A binder at this site has to cover a small patch of aromatic and aliphatic side chains while accommodating the acids, bases and histidines around it. The target was a translation elongation factor-like protein from an unclassified Candidatus Omnitrophota organism, and the binder was a 126-residue nanobody. All structures and binding outcomes here were computed, not measured.

Target sequence: MQGEPVGVVTHYFSKPKVAVVKIKKGKIEIGDTLGFHGHTTNFKQKIDSLEIDHKAVETASKGREVGLQVKARVRPHDVVYKI

Starting nanobody: QVQLQESGGGLVQPGSSLRLSCAASGFTFDYYSMHWVRQAPGKGPEWVSIISGDGSFTNYATSVKGRFSISRDNPSKTLYLQMNSLRPEDSAVYYCARGFSLIFRGELYPALEGYRGQGTQVTVSS

In silico complex, binder last:
Amino acid sequence: MQGEPVGVVTHYFSKPKVAVVKIKKGKIEIGDTLGFHGHTTNFKQKIDSLEIDHKAVETASKGREVGLQVKARVRPHDVVYKI
Amino acid sequence: QVQLQESGGGLVQPGSSLRLSCAASGFTFDYYSMHWVRQAPGKGPEWVSIISGDGSFTNYATSVKGRFSISRDNPSKTLYLQMNSLRPEDSAVYYCARGFSLIFRGELYPALEGYRGQGTQVTVSS
């Protein structure tokens, strides 16, 4: 997976297909392309939604957990890259 | 390191009130939703309540709605659960837990991280 690591998946809500990502470095913004990589996970996706504390946001920075809709299942500890 | 410590449990009669507290340290408290979860002997964990990081959103399990009230004081890094009109089925070990929550198309999806305290015992019996 190419790009800078930005965070890690901490949870996945399978019904709405939403990943929770803890941001460890930098920031994530609407329109970024993120890569998700782990033992069973390897895909890229442009992000069109971000949520913190039940509110839609345009950007999320280091230290925050953010919810974002994903096209495929992710698992806790999967690494998230900003491409 | 994340630390959570619950207190305020006890043995009470039905109809009584108790207020539980949870002292948090080792993380930026207002960045996280906080939850109460309870576990009765021989049963799995039961989610009780959630409060958002800024305190603007709360929700409850149907079994406690109208009787329990969750709150937080972010300056003191403390989470509370006010339990009124206690019933024997409320008897359990109560844990505070750090977590996340999502509202998607009007539905609440709570998630618990692995961080919770040692718990505080609530026993409601005559």

Numbering runs sequentially along each chain, not by an antibody scheme. In the starting model, CDR3 covered the target's F13, P16, V18 and V20. CDR2 met the loop bearing target D53, H54 and K55, while CDR1 lay against target K22 and G63 to E65. This design was the first baseline, the best so far against which a mutant was judged.

When L102F was introduced into CDR3, predicted binding improved greatly. The leucine had rested against target F13, P16 and V18, and the phenylalanine kept these neighbours while reaching target E51. Binder S52 and D54 also settled against target D53. The larger ring probably filled the nonpolar patch more completely, and L102F joined the baseline.

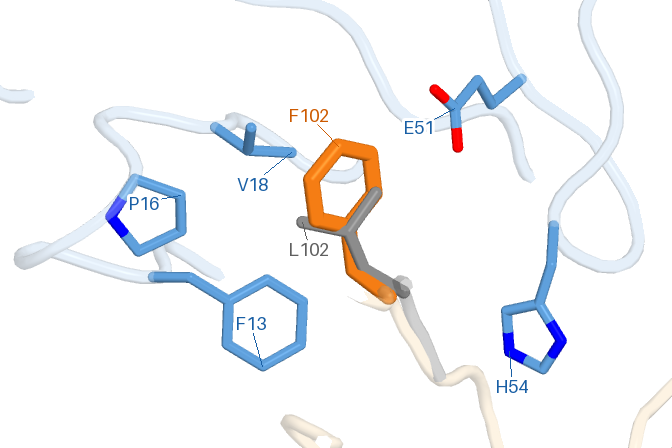
L102F is shown with the old side chain in gray, the new one in orange, and target F13, P16, V18, E51 and H54 in blue. Only one of the repeated predictions is pictured each time, with dashes for its possible hydrogen bonds; the discussion ignores those that don't recur across predictions.

Against that baseline, Y32G+G53L was predicted to be far worse. Binder Y32 had hydrogen-bonded to target K22 and leaned on E65, while binder G53 had made a backbone hydrogen bond to target D53. The mutant could not be placed reliably on the target, so there were no new contacts to interpret and no way to divide the blame.

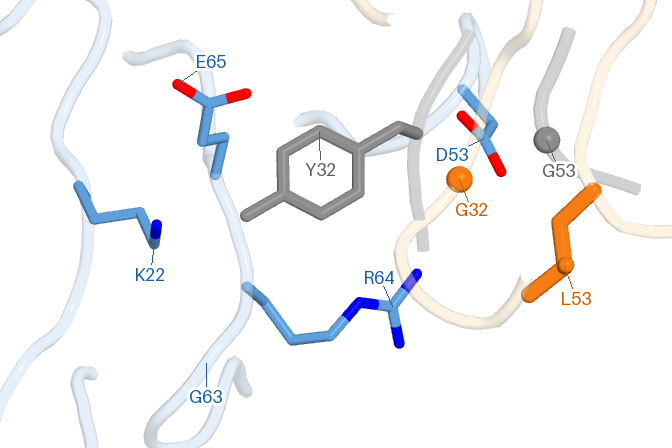
Y32G+G53L is shown with target K22, D53, G63, R64 and E65.

The sequence containing I103T+P110I bound more tightly in the prediction. Binder I103 had simply lain against target H54, whereas threonine hydrogen-bonded to it through both backbone and side chain. Binder position 110 only grazed target F13 before and after. Binder F100 lost touch with target F13, and binder F102 with target E51. A polar partner for the histidine seemed the likeliest source of the gain, though the edits were not separated. Both were carried forward.

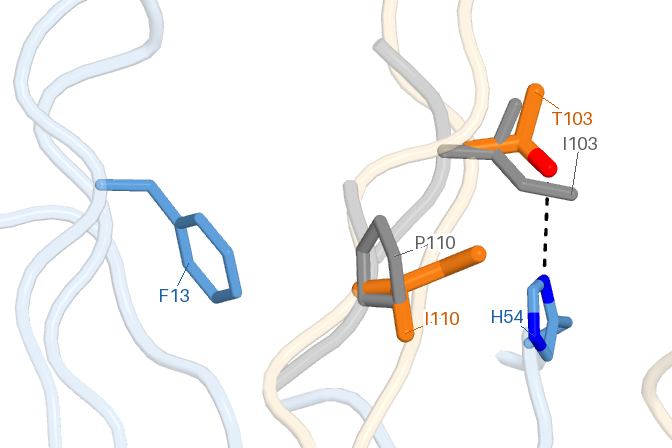
I103T+P110I is shown with target F13 and H54.

Once D54Y was made, the binder was expected to grip more loosely. The aspartate had sat close to the like-charged target D53 but formed a salt bridge with target K55. Tyrosine removed the repulsion and hydrogen-bonded to target R64, yet the salt bridge went, as did the bond from binder S56 to the same lysine. Holding K55 apparently mattered more, and the baseline stood.

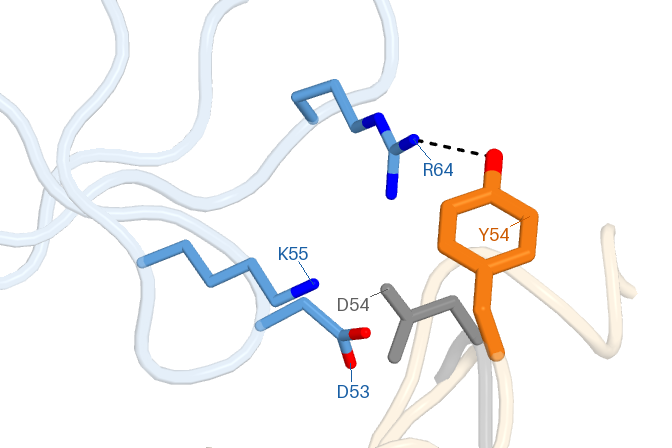
D54Y is shown with target D53, K55 and R64.

Predicted affinity for S56R+Y109E was badly compromised. At binder position 56, a hydrogen bond to target K55 gave way to a positive charge beside that lysine. Binder Y109 had covered target F13 and P16, but glutamate reached only F13. Either the repulsion or the loss of aromatic packing could have been responsible.

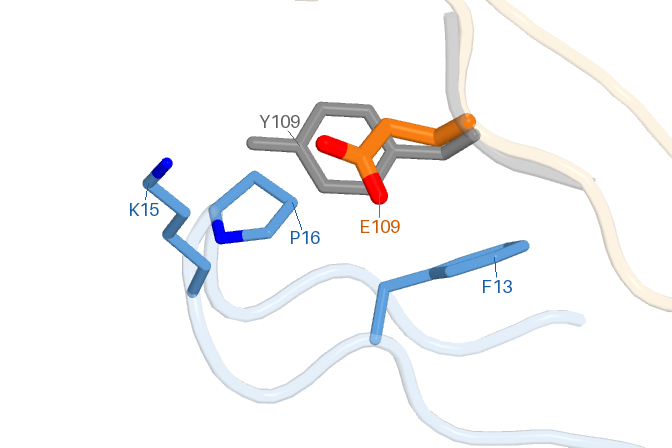
Y109E is shown with target F13, K15 and P16.

Introducing I110A left predicted binding essentially intact. Both side chains merely brushed target F13, so bulk here seemed unimportant. That pointed toward T103 as the source of the earlier gain, although removing the proline could also have helped. The baseline kept I110.

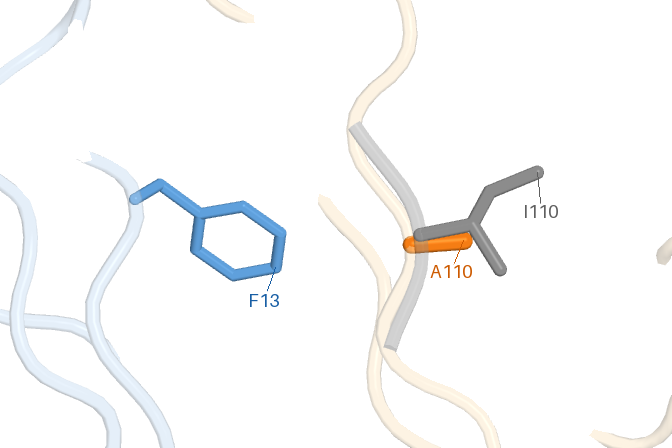
I110A is shown with target F13.

With Y31D+A111L in the baseline, modelled binding was greatly weakened. Binder Y31 had lain across target G63 and R64; aspartate held only R64, adding a backbone hydrogen bond, and binder Y32 lost its bond to target K22. Binder A111 had touched target H11 and F13, whereas leucine kept only H11. With both sites disturbed, neither edit could be singled out.

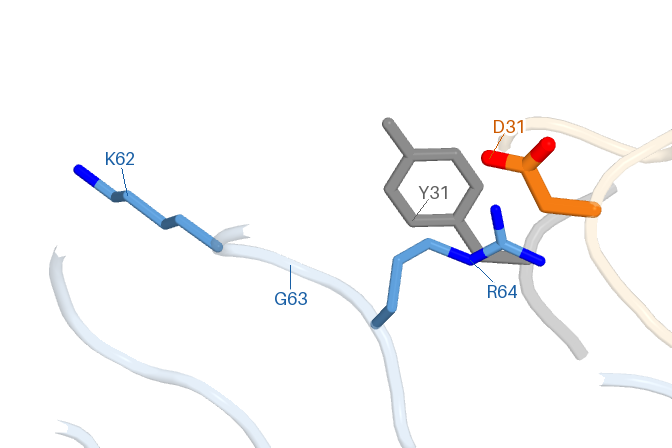
Y31D is shown with target K62, G63 and R64.

Compared with the baseline, F100N was computed to be worse. The phenylalanine had spread over target V20, E65, V66 and G67. Asparagine hydrogen-bonded to E65 but abandoned the rest, and binder F102 slipped off target P16. An exposed hydrogen bond competes with water, and this one probably could not repay the lost packing.

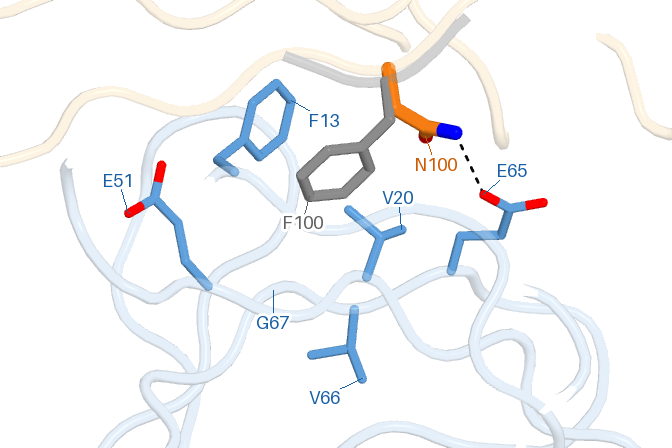
F100N is shown with target F13, V20, E51, E65, V66 and G67.

The S56T mutant bound with about the same predicted tightness. Threonine kept the hydrogen bond that serine had made to target K55, and its extra methyl group appeared to matter little. S56 stayed in the baseline.

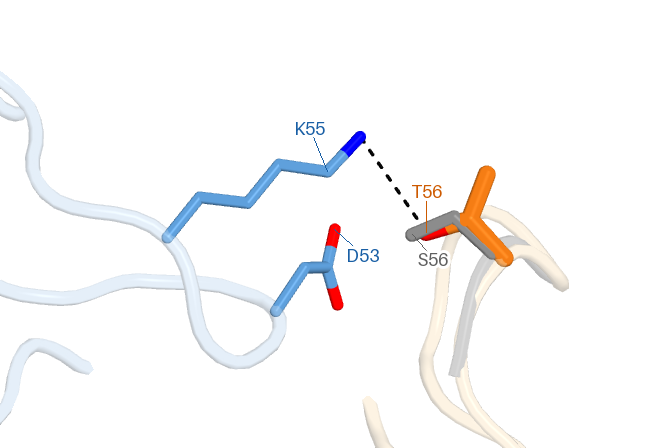
S56T is shown with target D53 and K55.

After Y31R+G53Y, the modelled grip was much looser. Binder R31 bonded to the backbone of target K62, but it left target G63 and put a positive charge beside target R64. Binder Y53 lay against target I52, D53 and K55 without the glycine's backbone hydrogen bond. Binder S33 gained a backbone bond to target D53, while binder S52 and D54 lost their packing there. Repulsion and a crowded CDR2 were both plausible causes.

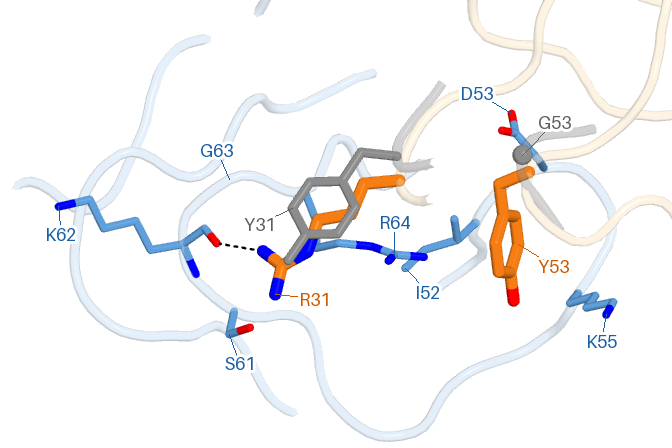
Y31R+G53Y is shown with target I52, D53, K55 and S61 to R64.

Computed affinity for F57T fell steeply. Threonine still touched target H54, as the phenylalanine had, but binder D54 no longer rested on target D53 and binder S56 released target K55. The broad ring may have both covered the histidine and steadied the neighbouring part of CDR2.

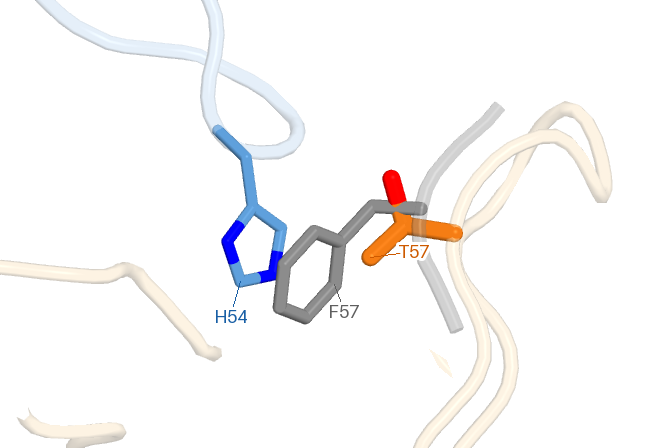
F57T is shown with target H54.

Introducing Y31L sharply lowered predicted binding. Leucine retained target R64 but not G63, the bond from binder Y32 to target K22 disappeared, and CDR2 packing on target D53 loosened. Like aspartate and arginine, it failed to cover the target glycine. A glycine leaves the backbone exposed, which may be why a flat ring suited this spot.

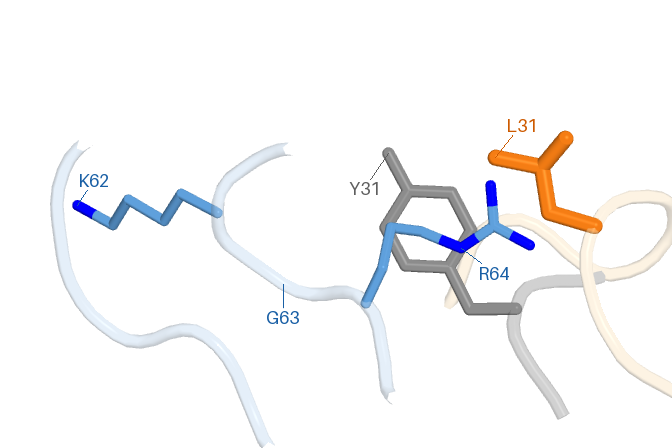
Y31L is shown with target K62, G63 and R64.

When F104L+A111L was introduced, binding was predicted to be much weaker. Leucine at binder position 104 still met target P16, but at 111 it again held target H11 and lost F13. CDR2 contacts with target D53 and K55 also fell away. A111L was now common to two poor mutants, which was suggestive, but it had not been tested alone.

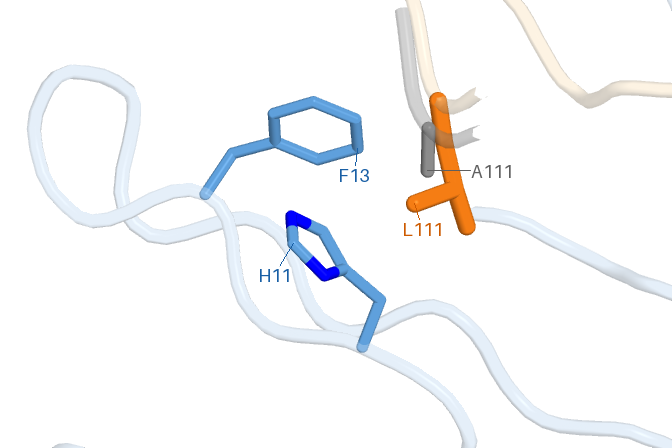
A111L is shown with target H11 and F13.

Set against the baseline, A111P came out far worse in the prediction. Proline kept target F13 but lost H11, and binder S101 lost its backbone hydrogen bond to target H54. Proline restricts the backbone and lacks an amide hydrogen, so it may have reshaped CDR3 beyond its own position.

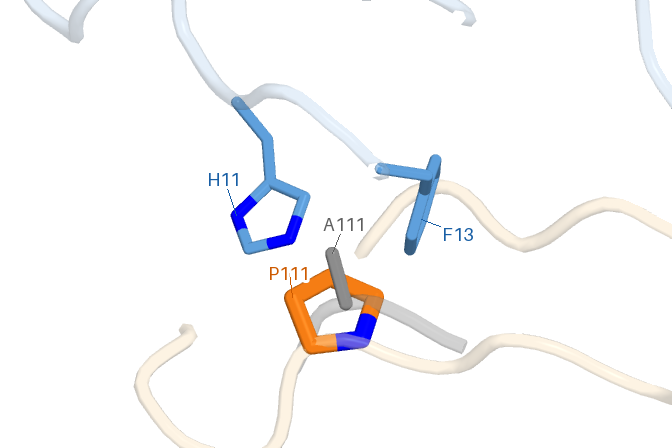
A111P is shown with target H11 and F13.

The sequence carrying Y109R was predicted to bind far more loosely. Where tyrosine had covered target F13 and P16, arginine found no stable partner, and binder F100 withdrew from target V66 and G67. A flexible, charged side chain was probably a poor match for those nonpolar rings, particularly with target K15 nearby.

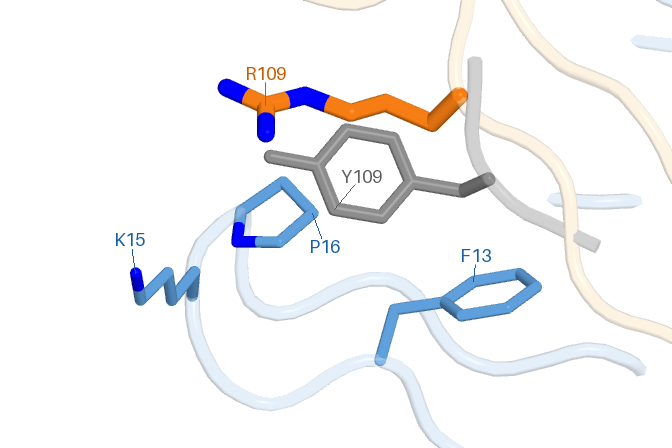
Y109R is shown with target F13, K15 and P16.

Once A111G was made, the expected grip was far weaker. Without the alanine methyl, the residue lost target H11 and scarcely reached F13. Binder F100 picked up both, but CDR2 contacts with target D53 and K55 loosened. Taken with proline and leucine, this suggested that alanine had the size and backbone freedom to fit against both target rings.

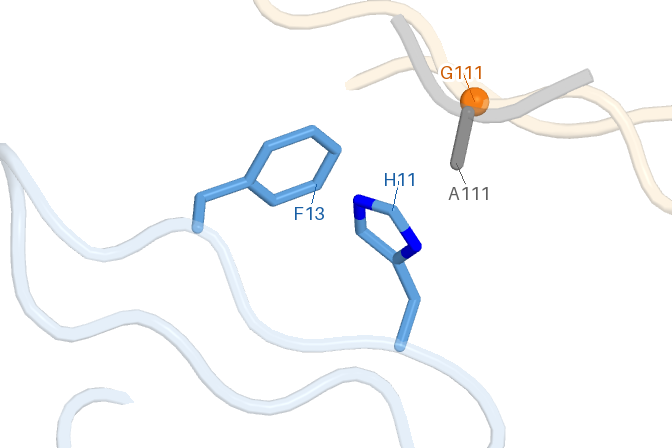
A111G is shown with target H11 and F13.

Predicted affinity for I50N was reduced. The isoleucine had only grazed target H54, and asparagine made no lasting contact. So small a change at the interface did not readily explain the loss.

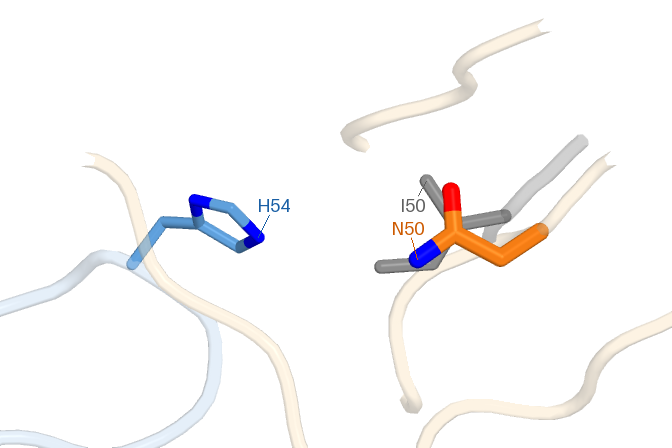
I50N is shown with target H54.

Introducing I50W lowered computed binding by a large margin. Tryptophan pressed against target H54 more fully than isoleucine had, but binder D54 lost its packing on target D53 and binder S56 its bond to target K55. Since a polar and a bulky replacement both did worse, I50 may have served mainly to support the binder's own loops.

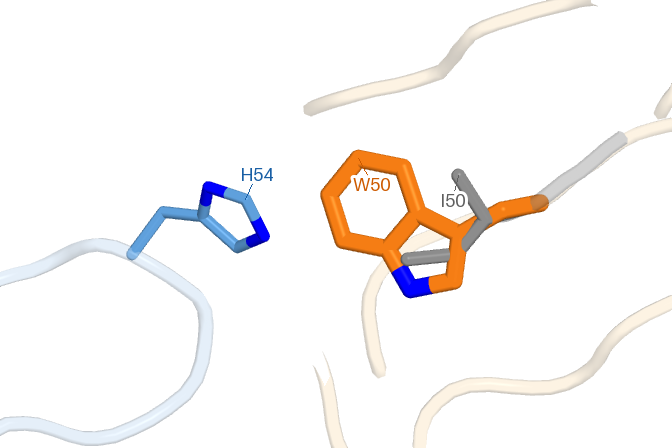
I50W is shown with target H54.

With Y109V, predicted binding was greatly weakened. Valine kept target F13 but missed P16, binder F100 lost target V66, and CDR2 again loosened from target D53 and K55. Hydrophobicity alone seemed insufficient, since of the residues tried here only tyrosine spanned both target rings.

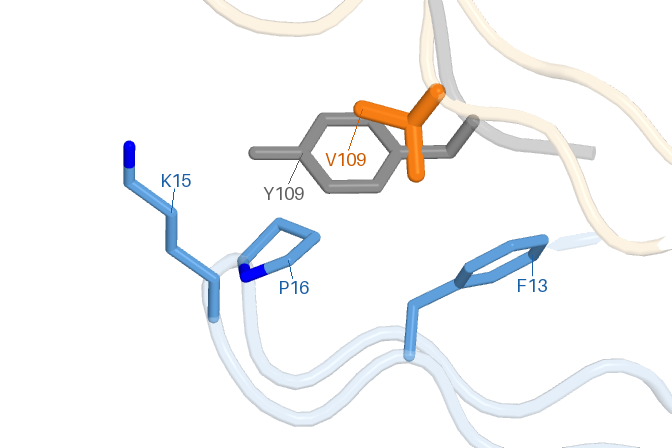
Y109V is shown with target F13, K15 and P16.

The best design overall was L102F+I103T+P110I, which had a confidently modelled interface and was predicted to bind far better than the starting nanobody.

Final nanobody: QVQLQESGGGLVQPGSSLRLSCAASGFTFDYYSMHWVRQAPGKGPEWVSIISGDGSFTNYATSVKGRFSISRDNPSKTLYLQMNSLRPEDSAVYYCARGFSFTFRGELYIALEGYRGQGTQVTVSS

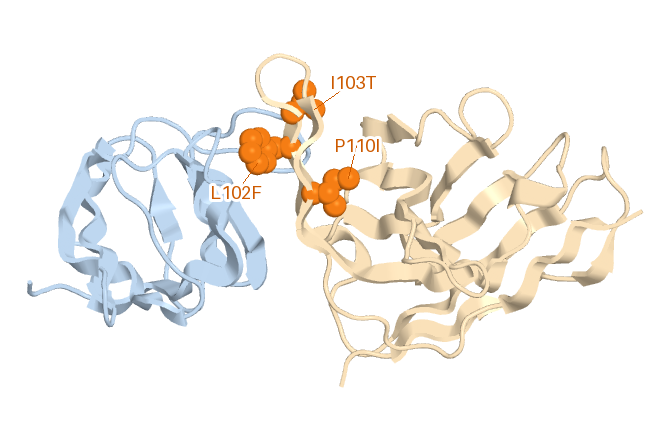
The final complex is shown with the target in pale blue, the binder in pale orange, and the side chains changed by L102F+I103T+P110I as orange spheres.

For this target, the predictions favored aromatic cover from CDR3: F102 over target F13, P16 and V18, Y109 across target F13 and P16, and F100 along target V20 and E65 to G67. They also favored binder alanine at 111, against target H11 and F13. Elsewhere they preferred binder rings at Y31, over target G63 and R64, and at F57, against target H54, with a medium-sized aliphatic residue at binder position 50.

Along the polar loop they favored compact binder residues: probably threonine at 103 for target H54, and aspartate at 54 with serine or threonine at 56 for target K55. Binder Y32, G53 and F104 were changed only in losing pairs, so the case for keeping them was less direct, while position 110 accepted isoleucine or alanine. The predictions disfavored trading interface rings for smaller or charged side chains, adding bulk in CDR2, and probably placing arginine beside target K55 or R64. New hydrogen bonds did not pay when they came at the cost of broad packing or the salt bridge to target K55.